# Design review: a nanobody against a Bernardetia sorting-domain protein

The target is a secretion system C-terminal sorting domain-containing protein from Bernardetia, and the sequence may cover just one domain.

Target sequence: MNISKLIFALIFTLGFTFNSFATNVNTIKDVNEFTTTFSTKINNQATANIQNNQGTVIVTLTNEQGNILQERTITSENIKYTISLESLPKGTYFLQVRGEEKSSYETYYVN

The binder was a 124-residue nanobody, numbered sequentially along its chain rather than by an antibody scheme.

Starting design: QVQLQQSGGGLVQAGGSLRLSCAASGRTSSILSMGWFRQAPGKEREFVGGIIFVGSFKTYADSVRGRFTISRDDAKATVYLQMNSLKPEDTAVYYCATSDQFIQLSSLERYEIWGQGTQVTVSS

Co-folded model of the target and the binder:
């Protein structure tokens, strides 16, 4: 058996192990551990308080049919992002803060 | 990561009923929106109906409203499409699709994960 065939077989076996190892190396990248807290509705405003953001998060306001009413990209480390619900039709709205690996949302009702 | 497995299709006579299943696995708690689509031979894929899981908002295409119903079993991470009063024009491959965002349910381009499709054939 020539050496290149042996090395090829070892690479396949080690490649499976290295694939798990390489996947672990790829998962070492910094994880954005931002946190979000949402306000209750005050003065027809909704607030997402984003803290410890070390990357990019996207804030969206949607109605209950899924129409995007507002969308913003946030790179600030700490921000209280406020959206006016004034002038919106009566109904249910979702405020979502979405990062690469996690998201959270809050439901707001307009009467 | 989310994966979708479909089942429940087949051949049925006009006026009959079928129930399609779309079972999710993986990070199923991330799923916020789900849609059912269908594609008949020679036609573009079209919206059938969908659900936003928070508050269970549902909507349907006009062609199926009143005949089709979406339901869910959260314990099984499965969504169903109950199809009643089936017509030959309902013959198509049916697909389920999901998103981890709140989306407009009829917007085919907004779905990230798709099931493999299941054939429904309605004979006269």
């Amino acid at each position: 058996m020539n050496i290149s065939k042996l090395i090829f077989a070892l690479i396949f076996t080690l490649g499976f192990t290295f694939n798990s190892f390489a996947t672990n190396v790829n998962t070492i990248k910094d994880v954005n551990e931002f946190t979000t807290t949402f306000s209750t509705k005050i003065n027809n405003q909704a607030t997402a308080n984003i803290q410890n953001n070390q990357g990019t998060v996207i804030v969206t306001l949607t109605n209950e049919q899924g129409n995007i009413l507002q969308e913003r990209t946030i790179t600030s480390e700490n921000i209280k992002y406020t959206i006016s619900l004034e002038s919106l039709p009566k109904g249910t709205y979702f405020l979502q803060v979405r990062g690469e690996e996690k998201s959270s949302y809050e439901t707001y009702y307009v009467n | 990561q989310v994966q979708l497995q479909q089942s429940g299709g087949g051949l049925v006579q006009a006026g009959g009923s079928l129930r399609l299943s779309c079972a999710a696995s993986g990070r199923t708690s991330s799923i916020l929106s789900m849609g059912w689509f269908r594609q008949a031979p020679g036609k573009e894929r079209e919206f059938v109906g969908g659900i936003i899981f928070v508050g269970s908002f549902k909507t349907y295409a006009d062609s199926v409203r009143g005949r089709f119903t979406i339901s869910r079993d959260d314990a099984k991470a499965t969504v169903y499409l109950q199809m009643n009063s089936l017509k030959p024009e309902d013959t198509a491959v049916y697909y389920c699709a999901t998103s981890d965002q709140f989306i407009q349910l009829s917007s085919l381009e907004r779905y990230e994960i798709w099931g493999q499709g299941t054939q429904v054939t309605v004979s006269s």

The site comprised target strands bearing Thr62, Phe94, Gln96, Arg98, Ser103 and Tyr105, with loops around Glu64 to Ile68 and Glu101. Every structure and binding outcome here was computed, not measured. Each trial was compared with the baseline, the best design up to that point.

## CDR1 and CDR3 against the strands

Trial 1 made the replacement L32V in CDR1, where leucine rested against target Tyr105. Predicted binding deteriorated versus the baseline. No reliable pose emerged, perhaps because the shorter valine gave less support in this arrangement.

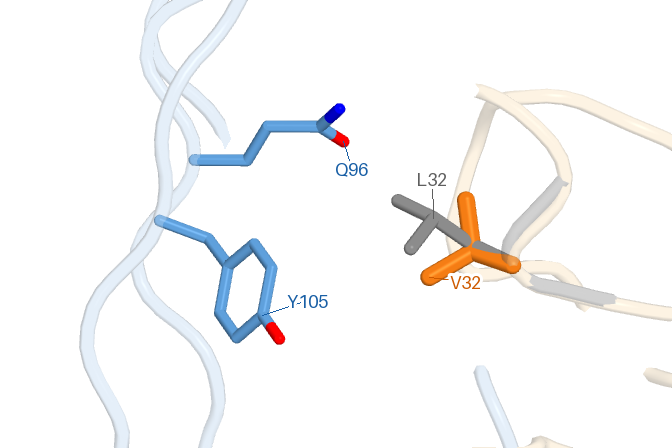
L32V laid onto the earlier pose near target Gln96 and Tyr105, with the old side chain gray, the new one orange and target residues blue. In every panel, a dashed line is a polar contact in that particular model; the text counts only contacts that most of the models share.

Trial 2 applied F102Y to the CDR3 phenylalanine nestled among target Thr62, Phe94, Gln96 and Tyr105. Modelled binding went down sharply, and the binder could not be placed with confidence. Tyrosine adds only a hydroxyl, so this largely nonpolar spot may have lacked the room or a hydrogen-bond partner for it.

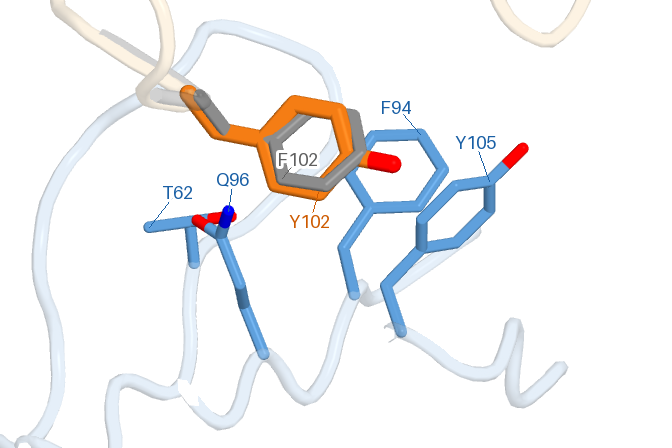
F102Y laid onto the earlier pose among target Thr62, Phe94, Gln96 and Tyr105.

Trial 3 tested Q101A, at a CDR3 glutamine lying against target Arg98. Predicted binding improved, and alanine was carried forward. It kept the Arg98 contact, and binder Phe102 gained a backbone hydrogen bond to target Gln96, though binder Ile52 lost touch with target Phe94. The smaller side chain may have let CDR3 settle closer to the strand.

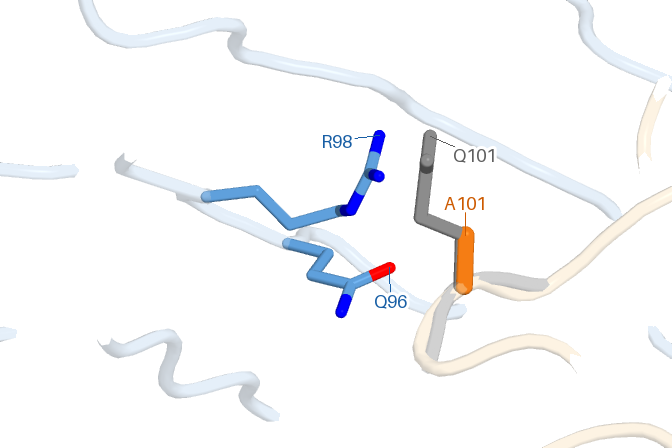
Q101A near target Gln96 and Arg98, with the old binder laid onto the new pose.

## CDR2 and its neighbouring loops

Trial 4 combined F57Y and D100Y. Binder Phe57 had touched target Glu64 and Gln65, while Asp100 made a backbone hydrogen bond to target Gln96 and a salt bridge with Arg98. The pair appeared to leave modelled binding about the same, and the baseline stood. In a shifted pose, Tyr57 retained only Gln65, and Tyr100 only the backbone bond. The salt bridge therefore seemed dispensable, although opposing effects could have cancelled.

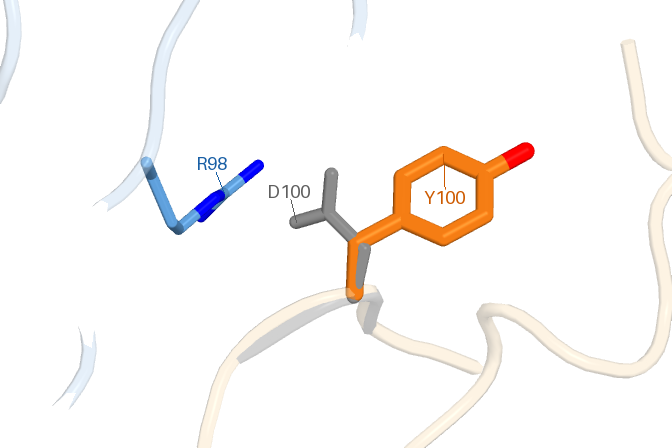
D100Y near target Arg98, with the old binder laid onto the new pose.

Trial 5 brought together L32V, G55T and D100T. Binder Leu32 had met target Tyr105, Gly55 had no stable contact, and Asp100 engaged target Gln96 and Arg98. Predicted binding improved over the baseline, and all three were kept. The pose moved: Val32 still reached Tyr105, Thr55 lay against target Phe94, and binder Ile52 left Gln65 for Phe94. Thr100 held the backbone bond and hydrogen-bonded to Arg98. Fuller coverage of Phe94 may have helped, but no single replacement could be credited. Given trial 1, valine's effect seemed to depend on its surroundings.

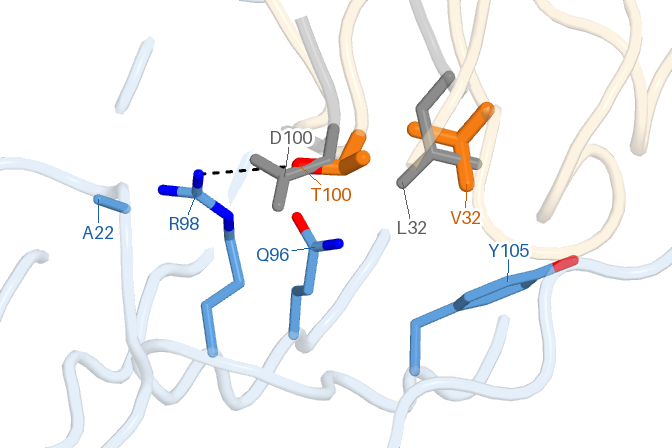
D100T and L32V with target Gln96, Arg98 and Tyr105.

## Along CDR3

Trial 6 applied L105D to a binder leucine that only grazed target Gln65. Modelled binding went down, so leucine stayed. Aspartate found no lasting partner, while binder Arg110 formed a salt bridge with target Glu71 but also approached the like-charged Arg98. Losing a hydrophobic side chain may have disturbed the shape of CDR3.

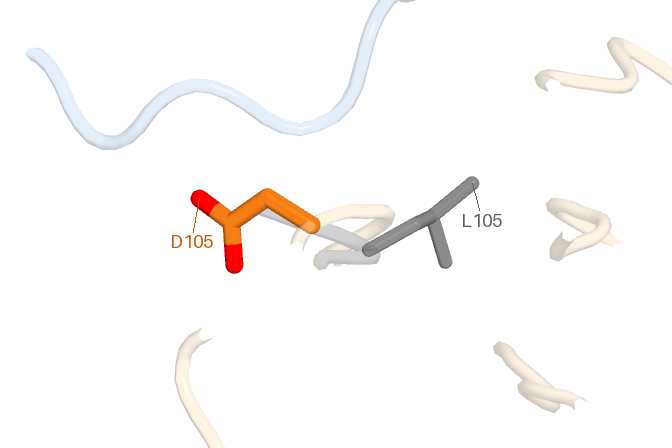
L105D with the old binder laid onto the new pose and no target residue close enough to draw.

Trial 7 revisited F102Y, with binder Phe102 now holding its backbone bond to target Gln96 alongside its earlier contacts. Predicted binding was greatly reduced, again without a dependable pose. The same result in a second background suggested that the site itself disfavoured the hydroxyl.

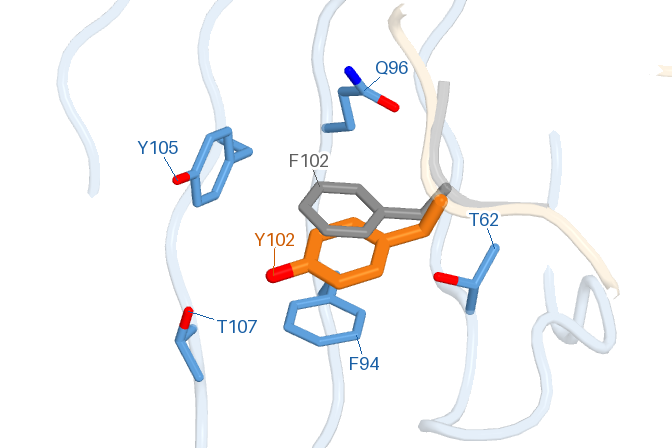
F102Y laid onto the earlier pose among target Thr62, Phe94, Gln96, Tyr105 and Thr107.

Trial 8 tested T100W, where threonine bonded to target Gln96 and Arg98. It appeared to impair modelled binding and was dropped. Tryptophan lay instead against target Glu101 and Lys102, with a backbone bond to Ser103. Binder Arg110 engaged target Glu71 and Arg98, near the latter's like charge, while binder Val32 lost Tyr105 and Ile52 lost Phe94. Tyrosine had been tolerated here in trial 4, so the likely cost was this particular rearrangement rather than bulk as such.

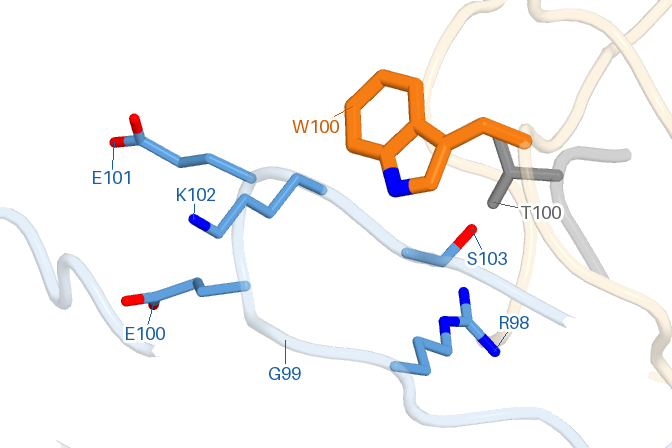
T100W beside target Arg98, Glu101, Lys102 and Ser103.

Trial 9 introduced Q104R at a glutamine whose backbone hydrogen-bonded to that of target Gly66. Predicted binding improved, making this the new baseline. Arginine formed a hydrogen bond to target Asn67 instead. Its length and hydrogen-bond donors plausibly suited this polar loop.

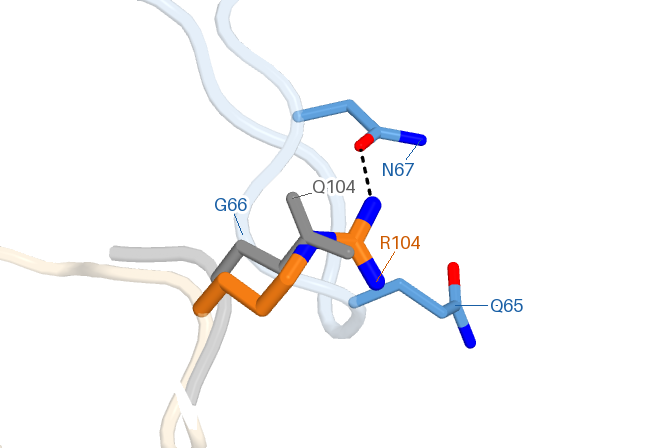
Q104R beside target Gln65, Gly66 and Asn67.

## Across the binding face

Trial 10 combined V32L, T100P and R110L. Binder Val32 had touched target Tyr105, Thr100 made the backbone bond to Gln96, and Arg110 brushed target Ile68. Modelled binding fell steeply, with no trustworthy pose. Proline restricts the backbone and lacks an amide hydrogen, so it may have disrupted the strand contact, but its effect was not isolated.

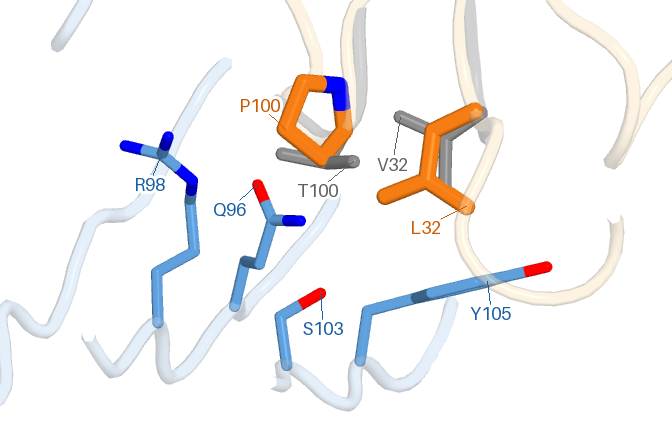
T100P and V32L laid onto the earlier pose near target Gln96, Arg98 and Tyr105.

Trial 11 made the replacements S30V, F57V and A101L. Binder Ser30 had lightly touched target Ser103, Phe57 rested on Glu64, and Ala101 on Arg98. Predicted binding was much reduced, and the placement was uncertain. Crowding by leucine at position 101 would fit trial 3, though either valine could also have contributed.

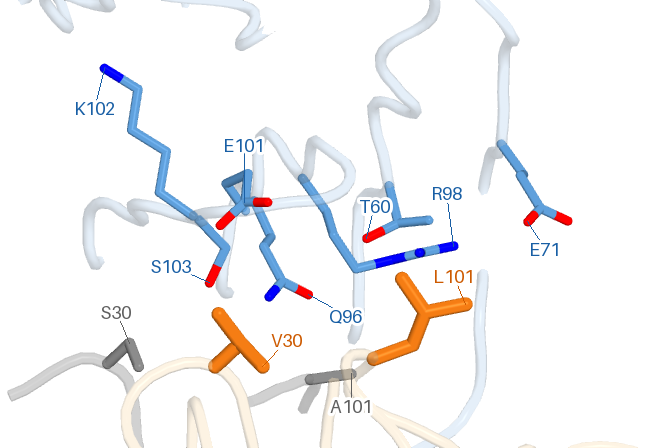
A101L and S30V near target Gln96, Arg98 and Ser103.

Trial 12 tested V32L, T100D and L108P. Binder Val32 and Thr100 had met target Tyr105 and Gln96, respectively, and Leu108 had no persistent contact. The set appeared to impair modelled binding severely. Leu32 kept Tyr105, Asp100 restored the Arg98 salt bridge, Pro108 stayed clear of the target, and binder Phe57 gained Gln65. However, binder Ile52 lost target Glu64 and Phe94, and Thr55 lost its hydrogen bond to Glu64. The salt bridge seemingly could not offset a loosened CDR2, whichever replacement caused that.

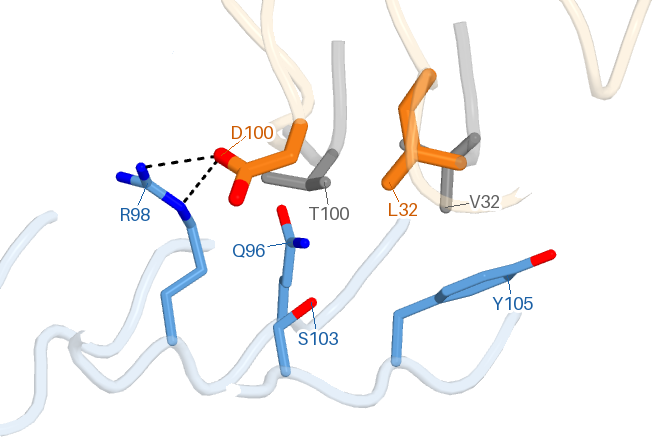
T100D and V32L with target Gln96, Arg98 and Tyr105.

Trial 13 joined R27H, F102D and E112D. Binder Arg27 had skimmed target Glu101, Phe102 sat against Phe94, Gln96 and Tyr105, and Glu112 formed a salt bridge with Arg98. Predicted binding deteriorated greatly versus the baseline, and no convincing pose remained. Placing a charge between aromatic rings was the likeliest cause, although the shorter Asp112 might also have lost its partner.

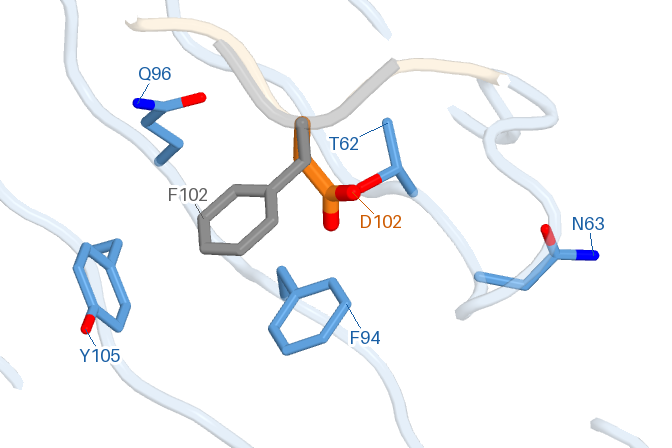
F102D laid onto the earlier pose among target Thr62, Phe94, Gln96 and Tyr105.

## The polar loop and the edge of CDR1

Trial 14 applied R104N to the arginine bonded to target Asn67. Modelled binding went down, and arginine was retained. Asparagine made only glancing contact with target Gln65, Gly66 and Asn67, and binder Ile52 lost Glu64. The shorter side chain probably lacked the necessary reach.

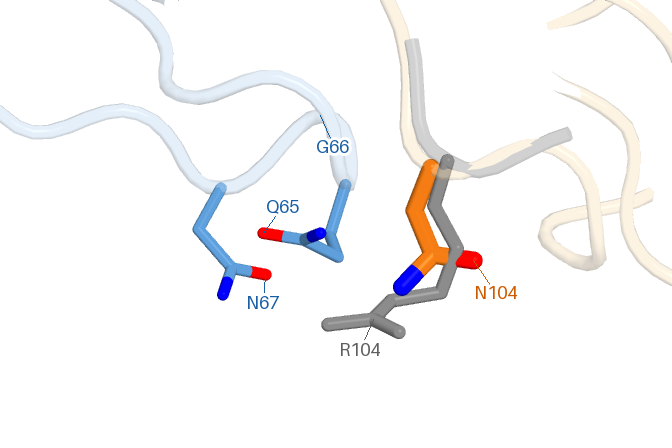
R104N beside target Gln65, Gly66 and Asn67.

Trial 15 tested F57K, where phenylalanine lay against target Glu64. Predicted binding improved, and lysine was adopted. It kept that contact, while binder Thr100 regained a hydrogen bond to target Arg98 and Thr55 lost its bond to Glu64. A positive charge may have suited the acidic neighbour, although no salt bridge appeared.

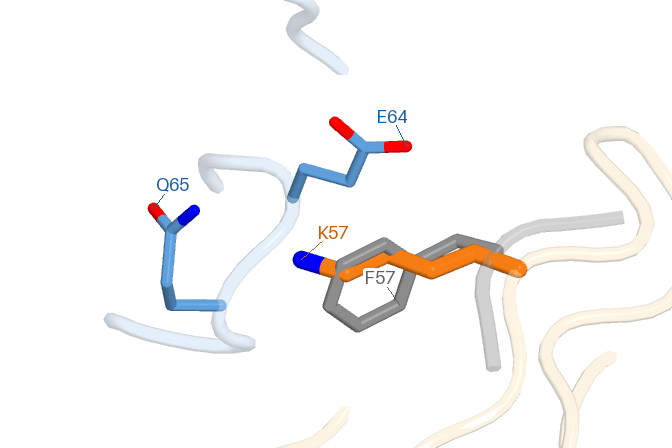
F57K beside target Glu64 and Gln65.

Trial 16 paired S29D and M34A in CDR1, where neither original residue touched the target consistently. They appeared to enhance modelled binding, and both were kept. Neither new residue made a stable contact. Binder Thr55 recovered its bond to target Glu64, and Thr100 lost its bond to Arg98. These contacts did not explain the gain.

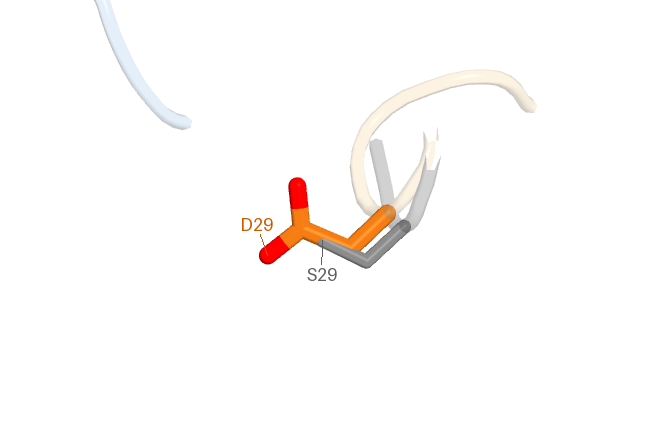
S29D with no target residue close enough to draw.

## The resulting interface

The best design overall carried S29D, L32V, M34A, G55T, F57K, D100T, Q101A and Q104R. Its predicted binding was far better than the starting design's, and its interface was modelled with confidence.

Final design: QVQLQQSGGGLVQAGGSLRLSCAASGRTDSIVSAGWFRQAPGKEREFVGGIIFVTSKKTYADSVRGRFTISRDDAKATVYLQMNSLKPEDTAVYYCATSTAFIRLSSLERYEIWGQGTQVTVSS

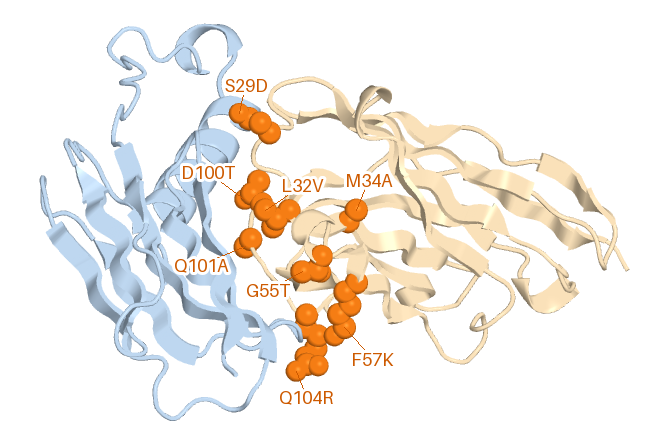
The whole final complex, with the target pale blue, the binder pale orange and side chains that differ from the start as orange spheres.

## What the target wanted

The predictions favoured phenylalanine at binder position 102, set among target Thr62, Phe94, Gln96 and Tyr105. Around it, binder Val32, Ile52, Val54 and Thr55 covered the aromatic patch of Phe94 and Tyr105 with modest, mostly nonpolar side chains. Binder positions 100 and 102 bonded to target Gln96 through the backbone, and a small residue at 101 suited the space beside target Arg98.

At the rim, the models preferred polar partners: a long hydrogen-bond donor at binder 104 for target Asn67, and lysine at 57 near Glu64. Binder Thr55 also bonded to Glu64, and Ser30 to the backbone of target Ser103.

The predictions argued most clearly against tyrosine at binder 102, and also against tryptophan at 100, asparagine at 104 and aspartate at 105. Aspartate at 102, leucine at 101 and proline at 100 or 108 were suspect but were tried only in combinations. A salt bridge to target Arg98 did not appear worth losing CDR2's hold on Phe94 and Glu64.